# Reading a minibinder's interface with a SiaC family protein

Our target is a SiaC family regulatory phosphoprotein domain-containing protein from Salinivirgaceae, possibly a single domain of the full protein.

Target sequence: MKPLTIKATRQSPEIYLDAEDGIMKFTGKSRPEDALLFYEPVITWIKQYANNPQPQTKVVFNLEYFNSSTTKVFKSFFECLCQIKEQAKALIIEWHYHEDDEDMQDVGEELASLYGLPFTFIAYNS

Starting design, a 66-residue minibinder: ERSPRERYFEAEFRRLLAEAEEAIAAGNRRRASELFLELLLLFLEFPGDHRDRRRQFREIRRARRQ

Co-folded model of the target and the binder:
């Protein structure tokens, strides 16, 4: 599979998906006008990747903001991560949040609990 | 008088919190977690000073975890 790269905009994150290295990165803000349309290639990509994942998969969320519509689209994404976990493959999920953003930290905690996924929480200060 | 944006926040906060309390009382942990996520996303969308509402939310969320 070729790497999928999406450039950041004011309304959508930078996205880097690499099946060969087992790496997925999301950086920026997610409030796209049409979340289903924007994330369609990302959802298609991870569904394919989860069928034959690398021995270790690393996912990095470094989102300053995301909205309810993004959360609904990400349901399929998180379910694919659960599929990888069920295959006994190593799964590392990093949730980055600004140390003063208690709400974003709590969002990560609720997502980890809701899907039963192993999040590593990484606070940053600038 | 509150702006339309603040009226929307207040209405949504009250609705979501009431539904979350109901889900907790019914033992519906998955539904409660979904509602807590919606409340957190509401706070992210409205970054103004909502200290009392955040405190109220966090008290109920903490009680669910016990």
């Amino acid at each position: 599979m070729k790497p999928l790269t999406i450039k950041a905009t004011r309304q959508s994150p930078e996205i880097y998906l690499d099946a060969e290295d087992g790496i997925m990165k999301f950086t920026g803000k997610s409030r796209p006008e049409d979340a289903l349309l924007f994330y369609e290639p990302v959802i298609t990509w991870i569904k394919q990747y989860a069928n034959n994942p690398q021995p270790q998969t690393k996912v990095v969320f470094n989102l300053e903001y995301f909205n309810s519509s993004t959360t609904k689209v990400f349901k399929s994404f998180f379910e694919c991560l659960c599929q990888i976990k069920e295959q006994a493959k190593a799964l590392i999920i990093e949730w980055h949040y600004h140390e003063d953003d208690e709400d974003m930290q709590d969002v990560g905690e609720e997502l980890a609990s809701l899907y039963g996924l192993p999040f590593t929480f990484i606070a940053y200060n600038s | 008088e509150r702006s339309p944006r603040e009226r929307y926040f207040e209405a949504e906060f009250r609705r979501l919190l009431a539904e979350a309390e109901e889900a907790i009382a019914a033992g519906n942990r998955r539904r409660a977690s979904e509602l807590f996520l919606e409340l957190l996303l509401l706070f992210l969308e409205f970054p103004g000073d909502h200290r009392d509402r955040r405190r109220q939310f966090r008290e109920i969320r903490r009680a669910r975890r016990q």

Every structure and binding outcome here is computed, and nothing has been measured.

The binder meets the target with its second and third helices. Helix 2 lays Leu37, Leu40, Leu41 and Leu44 across a largely nonpolar patch that includes target Tyr65, Phe66, Met104, Val107 and Leu111. Helix 3 offers Arg54, Arg58, Arg61, Arg64 and Arg65 to an acidic strip formed by target Glu102, Asp103, Asp106, Glu109 and Glu110.

Each step makes one substitution in the parent, the best design so far, and is judged against it. Residues belong to the binder unless marked as the target's.

## Along the target's acidic helix

We begin with p.Phe36Gln, on helix 2, where the phenylalanine ring rests against target Glu110. Would swapping the parent for this variant be expected to improve our hold on the target?

Prediction: no, a setback. Glutamine only grazes Glu110 on the target. A glutamate has a nonpolar stem beneath its charge, and a broad ring probably covers that stem better than a flexible amide does.

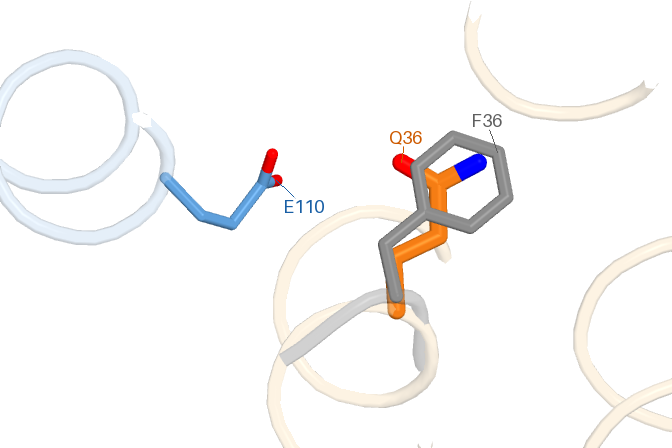
The p.Phe36Gln substitution beside target Glu110, with the old side chain in gray, the new one in orange and target residues in blue. Throughout, dashed lines are the polar contacts of just the one model drawn; only those that persist from model to model count as bonds in the text.

Further along helix 2, Phe43 only brushes target Asp103. Is predicted binding preserved, improved or reduced following p.Phe43Asn?

Prediction: greatly reduced. Asparagine makes no lasting contact with the target. Elsewhere, Ser33 loses its hydrogen bond to target Glu110, and Leu44 comes away from target Tyr65. These distant losses suggest that the ring helps hold the binder's helix in position.

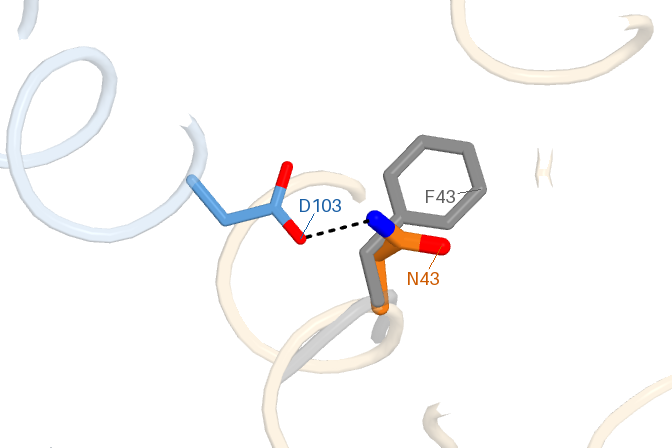
The p.Phe43Asn substitution, shown with target Asp103.

On helix 3, Arg61 lies against target Asp106 and Glu110 and forms salt bridges with them and with target Glu109. Is p.Arg61Val likely to make the binder stickier?

Prediction: no, likely far less sticky. Valine keeps only a faint touch on target Glu110. Short and uncharged, it presumably can neither reach into the acidic cluster nor offset its charge.

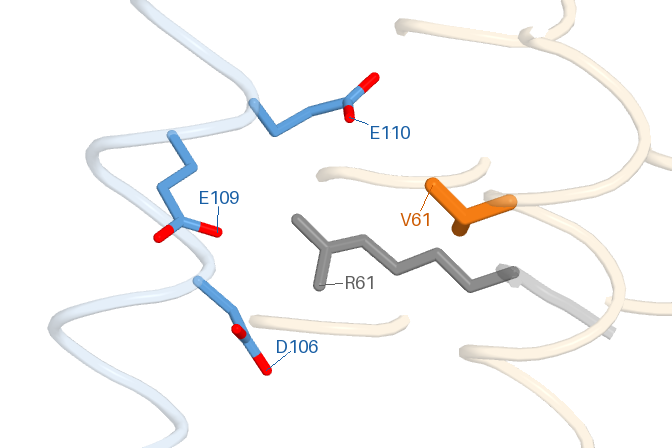
The p.Arg61Val substitution, shown with target Asp106, Glu109 and Glu110.

Back on helix 2, Leu40 nestles against target Asp106 and Val107. Can you tell how modelled binding shifts, if at all, with p.Leu40Met?

Prediction: it shifts sharply downward. Methionine keeps those partners and also reaches target Glu110, so the contacts alone do not explain the fall. Perhaps branched leucine fills the space more snugly and gives up less freedom of movement on binding.

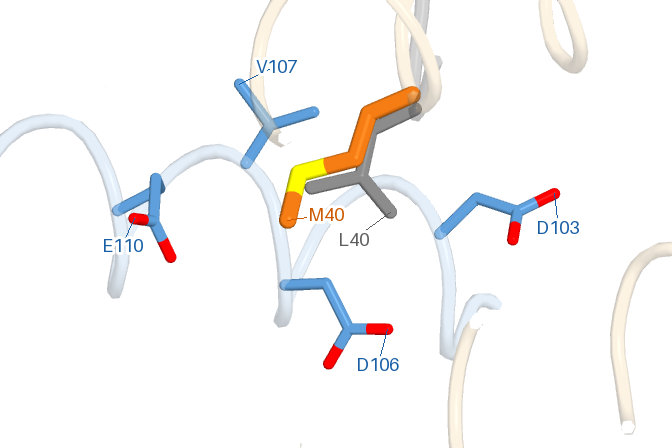
The p.Leu40Met substitution, shown with target Asp103, Asp106, Val107 and Glu110.

Near the start of helix 2, Ser33 forms a hydrogen bond with target Glu110. Should we expect to gain by trading the parent for p.Ser33Phe?

Prediction: no, a step backward. The ring settles against target Ser113 and Leu114, but the hydrogen bond is gone. The new packing apparently does not repay the loss of a small, well-placed hydroxyl.

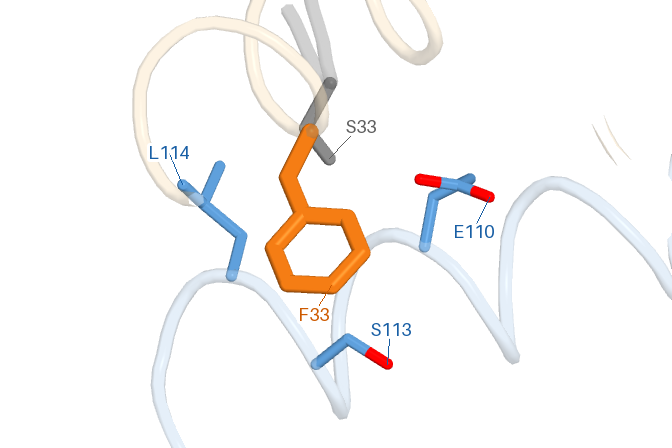
The p.Ser33Phe substitution, shown with target Glu110, Ser113 and Leu114.

## The ends of helix 2 and the neighboring helix

At the far end of helix 2, Glu45 makes glancing contact with Tyr65, in a target loop. Does p.Glu45Ala preserve, improve or reduce computed binding?

Prediction: improved. Alanine touches that tyrosine just as lightly, so the contacts offer no explanation. Alanine favors helices, and removing a negative charge may also help near an acidic surface. This variant becomes the parent.

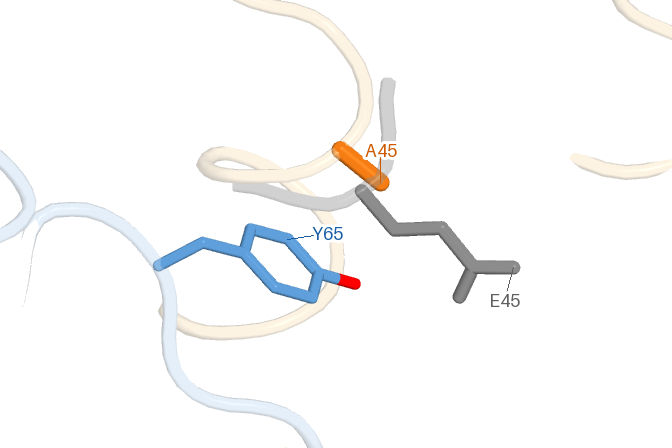
The p.Glu45Ala substitution, shown with target Tyr65.

At the opposite end, Arg30 leans on target Leu114 and sits near the like charge of target Lys75. Is p.Arg30Glu likely to give a stickier binder?

Prediction: no, likely about the same. Glutamate removes the pairing of positive charges but scarcely reaches target Leu114. The two effects may cancel, or this edge position may matter little. The parent keeps Arg30.

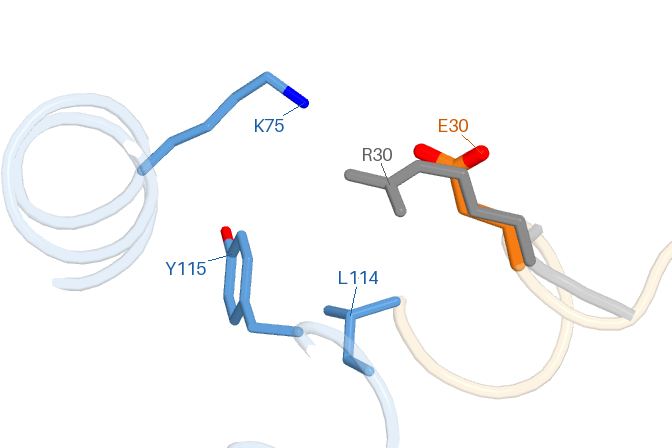
The p.Arg30Glu substitution, shown with target Lys75, Leu114 and Tyr115.

In the parent carrying Ala45, Arg61 on helix 3 forms salt bridges with target Asp106 and Glu110. How does predicted binding shift, if at all, with p.Arg61Val in this setting?

Prediction: it shifts far downward. Valine has no steady contact with the target. The likely cost is again the loss of charge pairing, which the substitution at position 45 does not make up for.

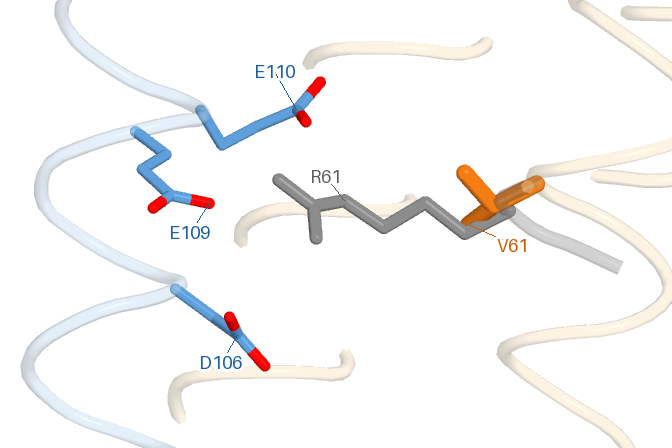
The p.Arg61Val substitution in the Ala45 parent, shown with target Asp106, Glu109 and Glu110.

## The middle of helix 2 and the arginine face

Leu41, midway along helix 2, presses against target Phe66 and Ser68. Would replacing the parent with p.Leu41Ala be expected to strengthen our hold?

Prediction: yes, an improvement. Alanine still meets target Phe66, though no longer target Ser68. Ser33 and Leu37 now rest against target Glu110, and Leu40 against target Asp103, while Glu34 leaves target Leu114 and Leu37 leaves target Thr71. The smaller side chain seems to let helix 2 settle toward the target's acidic helix. The new parent carries both Ala41 and Ala45.

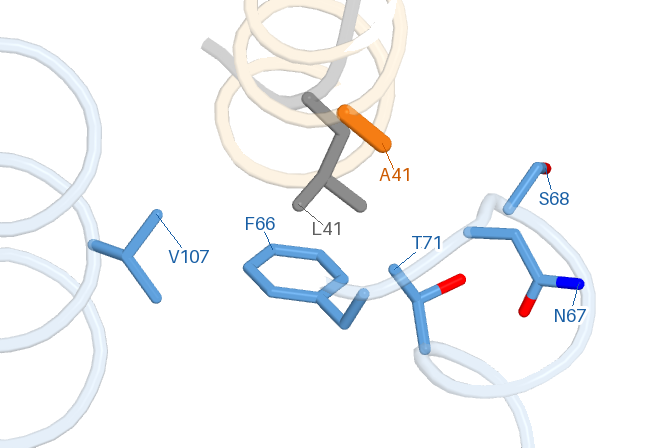
The p.Leu41Ala substitution, shown with target Phe66, Asn67, Ser68, Thr71 and Val107.

Early in helix 3, Arg54 forms a salt bridge with target Asp103. Is modelled binding preserved, improved or reduced after p.Arg54Met?

Prediction: much reduced. Methionine only skims that aspartate. Arg30 also loses its packing on target Leu114, and Ser33 its packing on target Glu110. Since methionine is long too, the missing charge is the likelier cause.

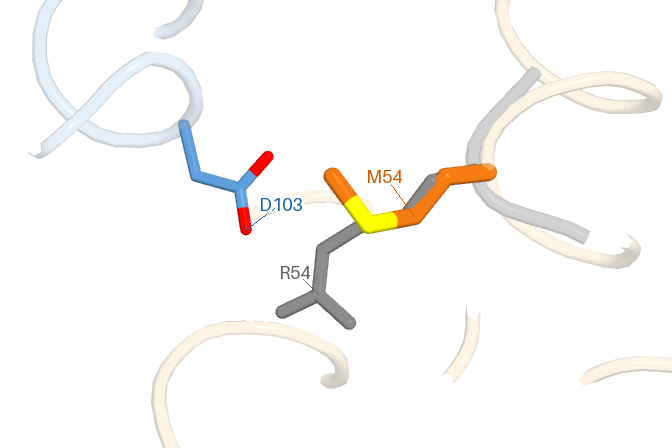
The p.Arg54Met substitution, shown with target Asp103.

With both alanines present, Arg61 lies against target Asp106, hydrogen-bonds to its backbone, and forms salt bridges with target Asp106, Glu109 and Glu110. Is p.Arg61Val likely to make this parent stickier?

Prediction: no, likely much less sticky. Valine hardly reaches target Glu110, and although Arg65 picks up a salt bridge to that residue, it appears to be a poor replacement. The same result in three parents argues that Arg61 is central to this interface.

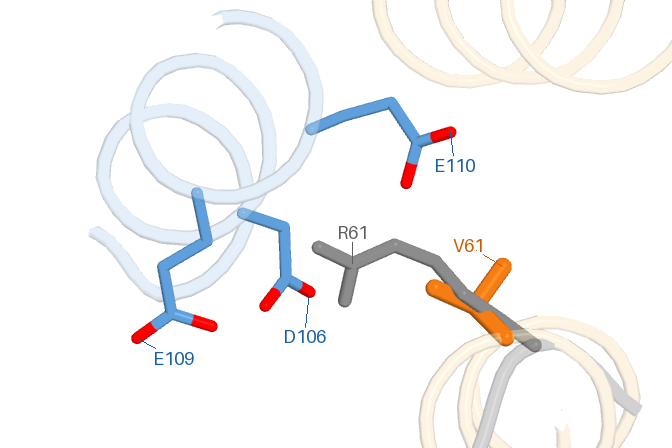
The p.Arg61Val substitution in the Ala41 and Ala45 parent, shown with target Asp106, Glu109 and Glu110.

Glu38, within helix 2, now lightly touches target Ser68 and Thr71. Which way, if any, does computed binding move with p.Glu38Pro?

Prediction: it moves downward. Proline keeps those light touches, but its neighbors rearrange. Arg30 hydrogen-bonds to the backbone of target Leu114, Glu34 returns to that leucine, and Leu37 returns to target Thr71. Ser33 loses its hydrogen bond and packing with target Glu110, along with its contact with target Leu114. Proline lacks the backbone NH that a helix relies on, so it probably distorts this stretch.

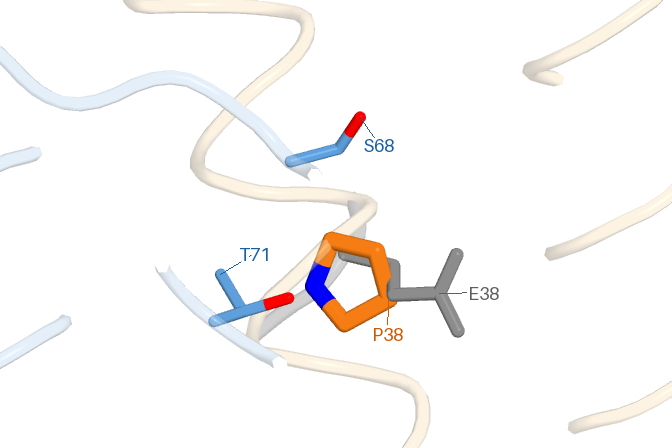
The p.Glu38Pro substitution, shown with target Ser68 and Thr71.

Next door, Leu37 fits against target Val107, Glu110 and Leu111. Would we expect a better binder from swapping in p.Leu37Met?

Prediction: no, a setback. Methionine retains those contacts and extends to target Phe74, so no lost contact accounts for the result. As at position 40, leucine's shape may suit the surface better than a longer, more flexible chain.

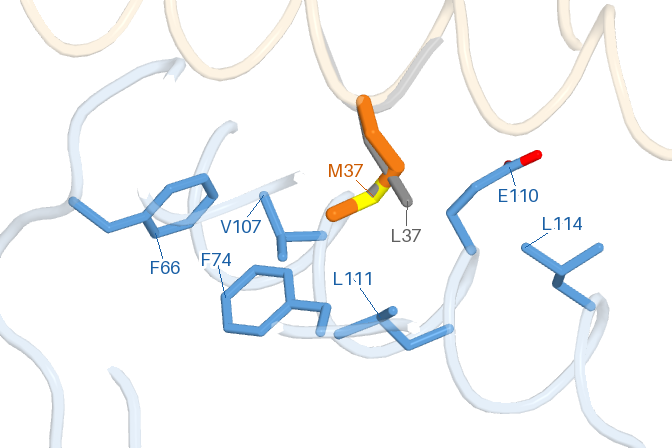
The p.Leu37Met substitution, shown with target Phe66, Phe74, Val107, Glu110, Leu111 and Leu114.

## Around the rim and behind the contact face

In this parent, Ser33 hydrogen-bonds to target Glu110 and tucks against both it and target Leu114. Is predicted binding preserved, improved or reduced following p.Ser33Glu?

Prediction: strongly reduced. Glutamate still touches target Leu114, but the hydrogen bond gives way to a negative charge near target Glu110. Leu37 loses target Val107, and Leu40 loses target Asp103. Repulsion plausibly nudges the helix out of place.

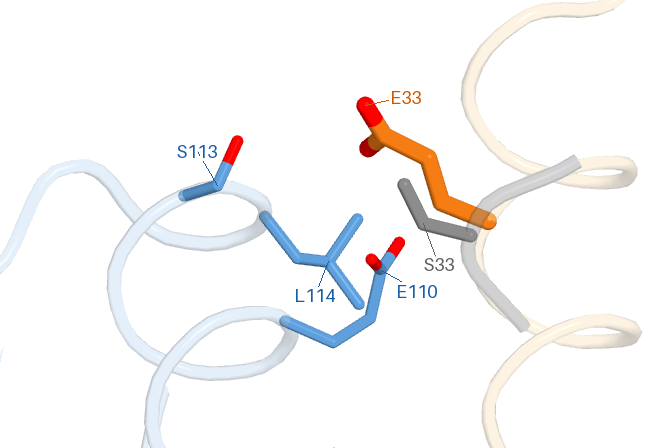
The p.Ser33Glu substitution, shown with target Glu110, Ser113 and Leu114.

Leu42 belongs to helix 2 but makes no consistent contact with the target. Is p.Leu42Thr likely to add stickiness?

Prediction: no, likely far less sticky. Threonine makes no steady contact either, so the interface does not explain this. Threonine is more polar than leucine and less suited to a helix, and it may weaken the binder's own fold.

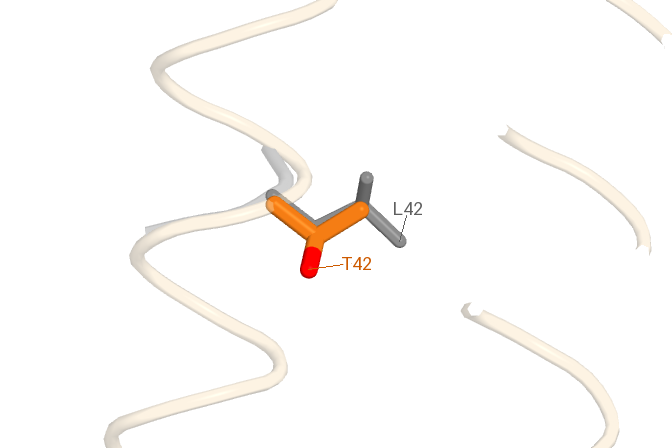
The p.Leu42Thr substitution, with no target residue close enough to be drawn.

The methyl group of Ala41 rests on target Phe66. Can you say how modelled binding shifts, if at all, with p.Ala41Gly?

Prediction: it shifts downward. Glycine loses that contact and probably loosens the helix as well. Alanine outperforms both leucine and glycine here, which suggests a space best filled by a small nonpolar side chain.

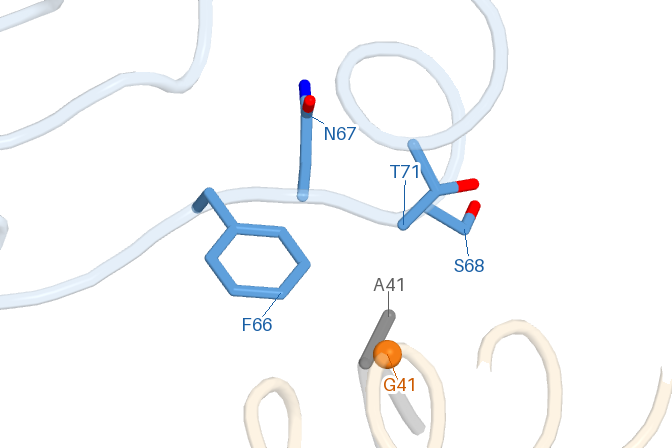
The p.Ala41Gly substitution, shown with target Phe66, Asn67, Ser68 and Thr71.

We return to Ser33, with its hydrogen bond to target Glu110 and its packing there and on target Leu114. Would exchanging the parent for p.Ser33Asp be expected to improve matters?

Prediction: no, a large setback. Aspartate preserves the packing, but it loses the hydrogen bond and brings like charges together. Every replacement tried here gives up that bond, and the acidic ones probably pay an extra price in repulsion.

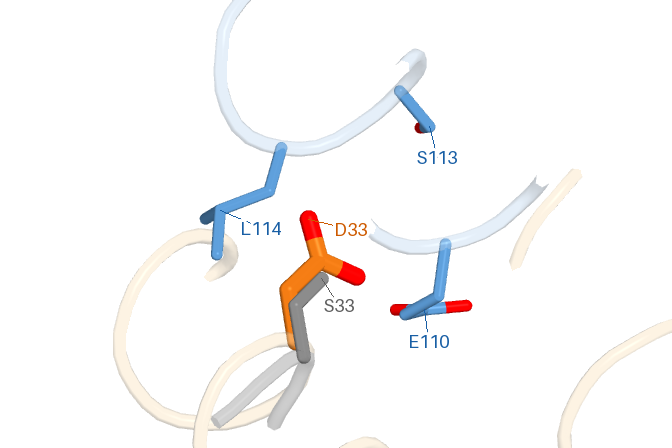
The p.Ser33Asp substitution, shown with target Glu110, Ser113 and Leu114.

On helix 3, Phe57 has no lasting contact with the target. Does p.Phe57Tyr preserve, improve or reduce computed binding?

Prediction: greatly reduced. Tyrosine forms a hydrogen bond with target Asp106, and Glu38 gains one with target Thr71, while Leu44 loses its packing on target Asp103. The contacts do not readily explain so large a drop. The added hydroxyl may be costly to bury, or it may disturb the seating of the helices.

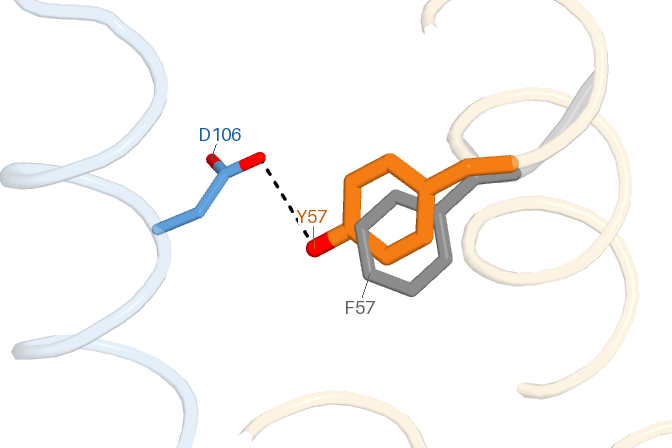
The p.Phe57Tyr substitution, shown with target Asp106.

## What this target asks of a binder

The best design carries p.Glu45Ala and p.Leu41Ala. It is predicted to bind far better than the starting design, and its interface is modelled with confidence.

Final design: ERSPRERYFEAEFRRLLAEAEEAIAAGNRRRASELFLELLALFLAFPGDHRDRRRQFREIRRARRQ

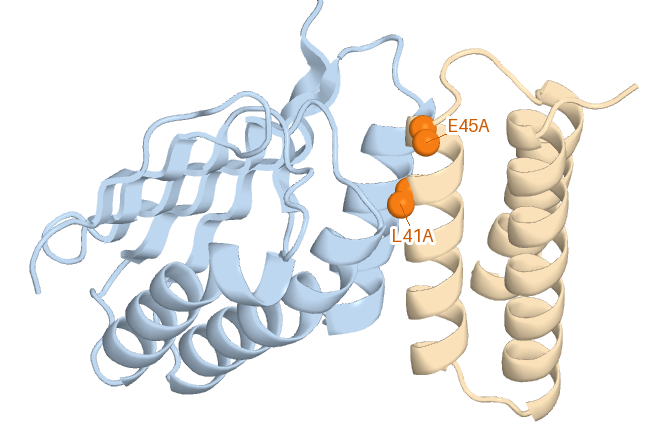
The whole final complex, with the target in pale blue, the binder in pale orange and the side chains that differ from the start as orange spheres.

The predictions favor positive charge on helix 3, facing the target's acidic strip. Arg54 pairs with target Asp103, and Arg61 with target Asp106, Glu109 and Glu110, and neither tolerates the uncharged replacement tried. Arg58 and Arg64 also form salt bridges along this strip, though their importance is untested.

On helix 2, they favor a close nonpolar fit: leucine over methionine at positions 37 and 40 around target Val107, phenylalanine at 36 against target Glu110, and alanine at 41 against target Phe66. Leu44, also untested, covers target Tyr65, Phe66, Asp103 and Met104. Position 33 does best with serine's small hydrogen-bonding side chain, and position 45 prefers alanine to glutamate, while position 30 accepts either arginine or glutamate.

The predictions weigh against an acid at position 33 beside target Glu110, against proline or glycine in the middle of helix 2, and against more polar replacements for Leu42, Phe43 and Phe57, which seem to support the interface while hardly touching the target. On this surface, they favor matched charge and a well-seated helix over simply adding contacts.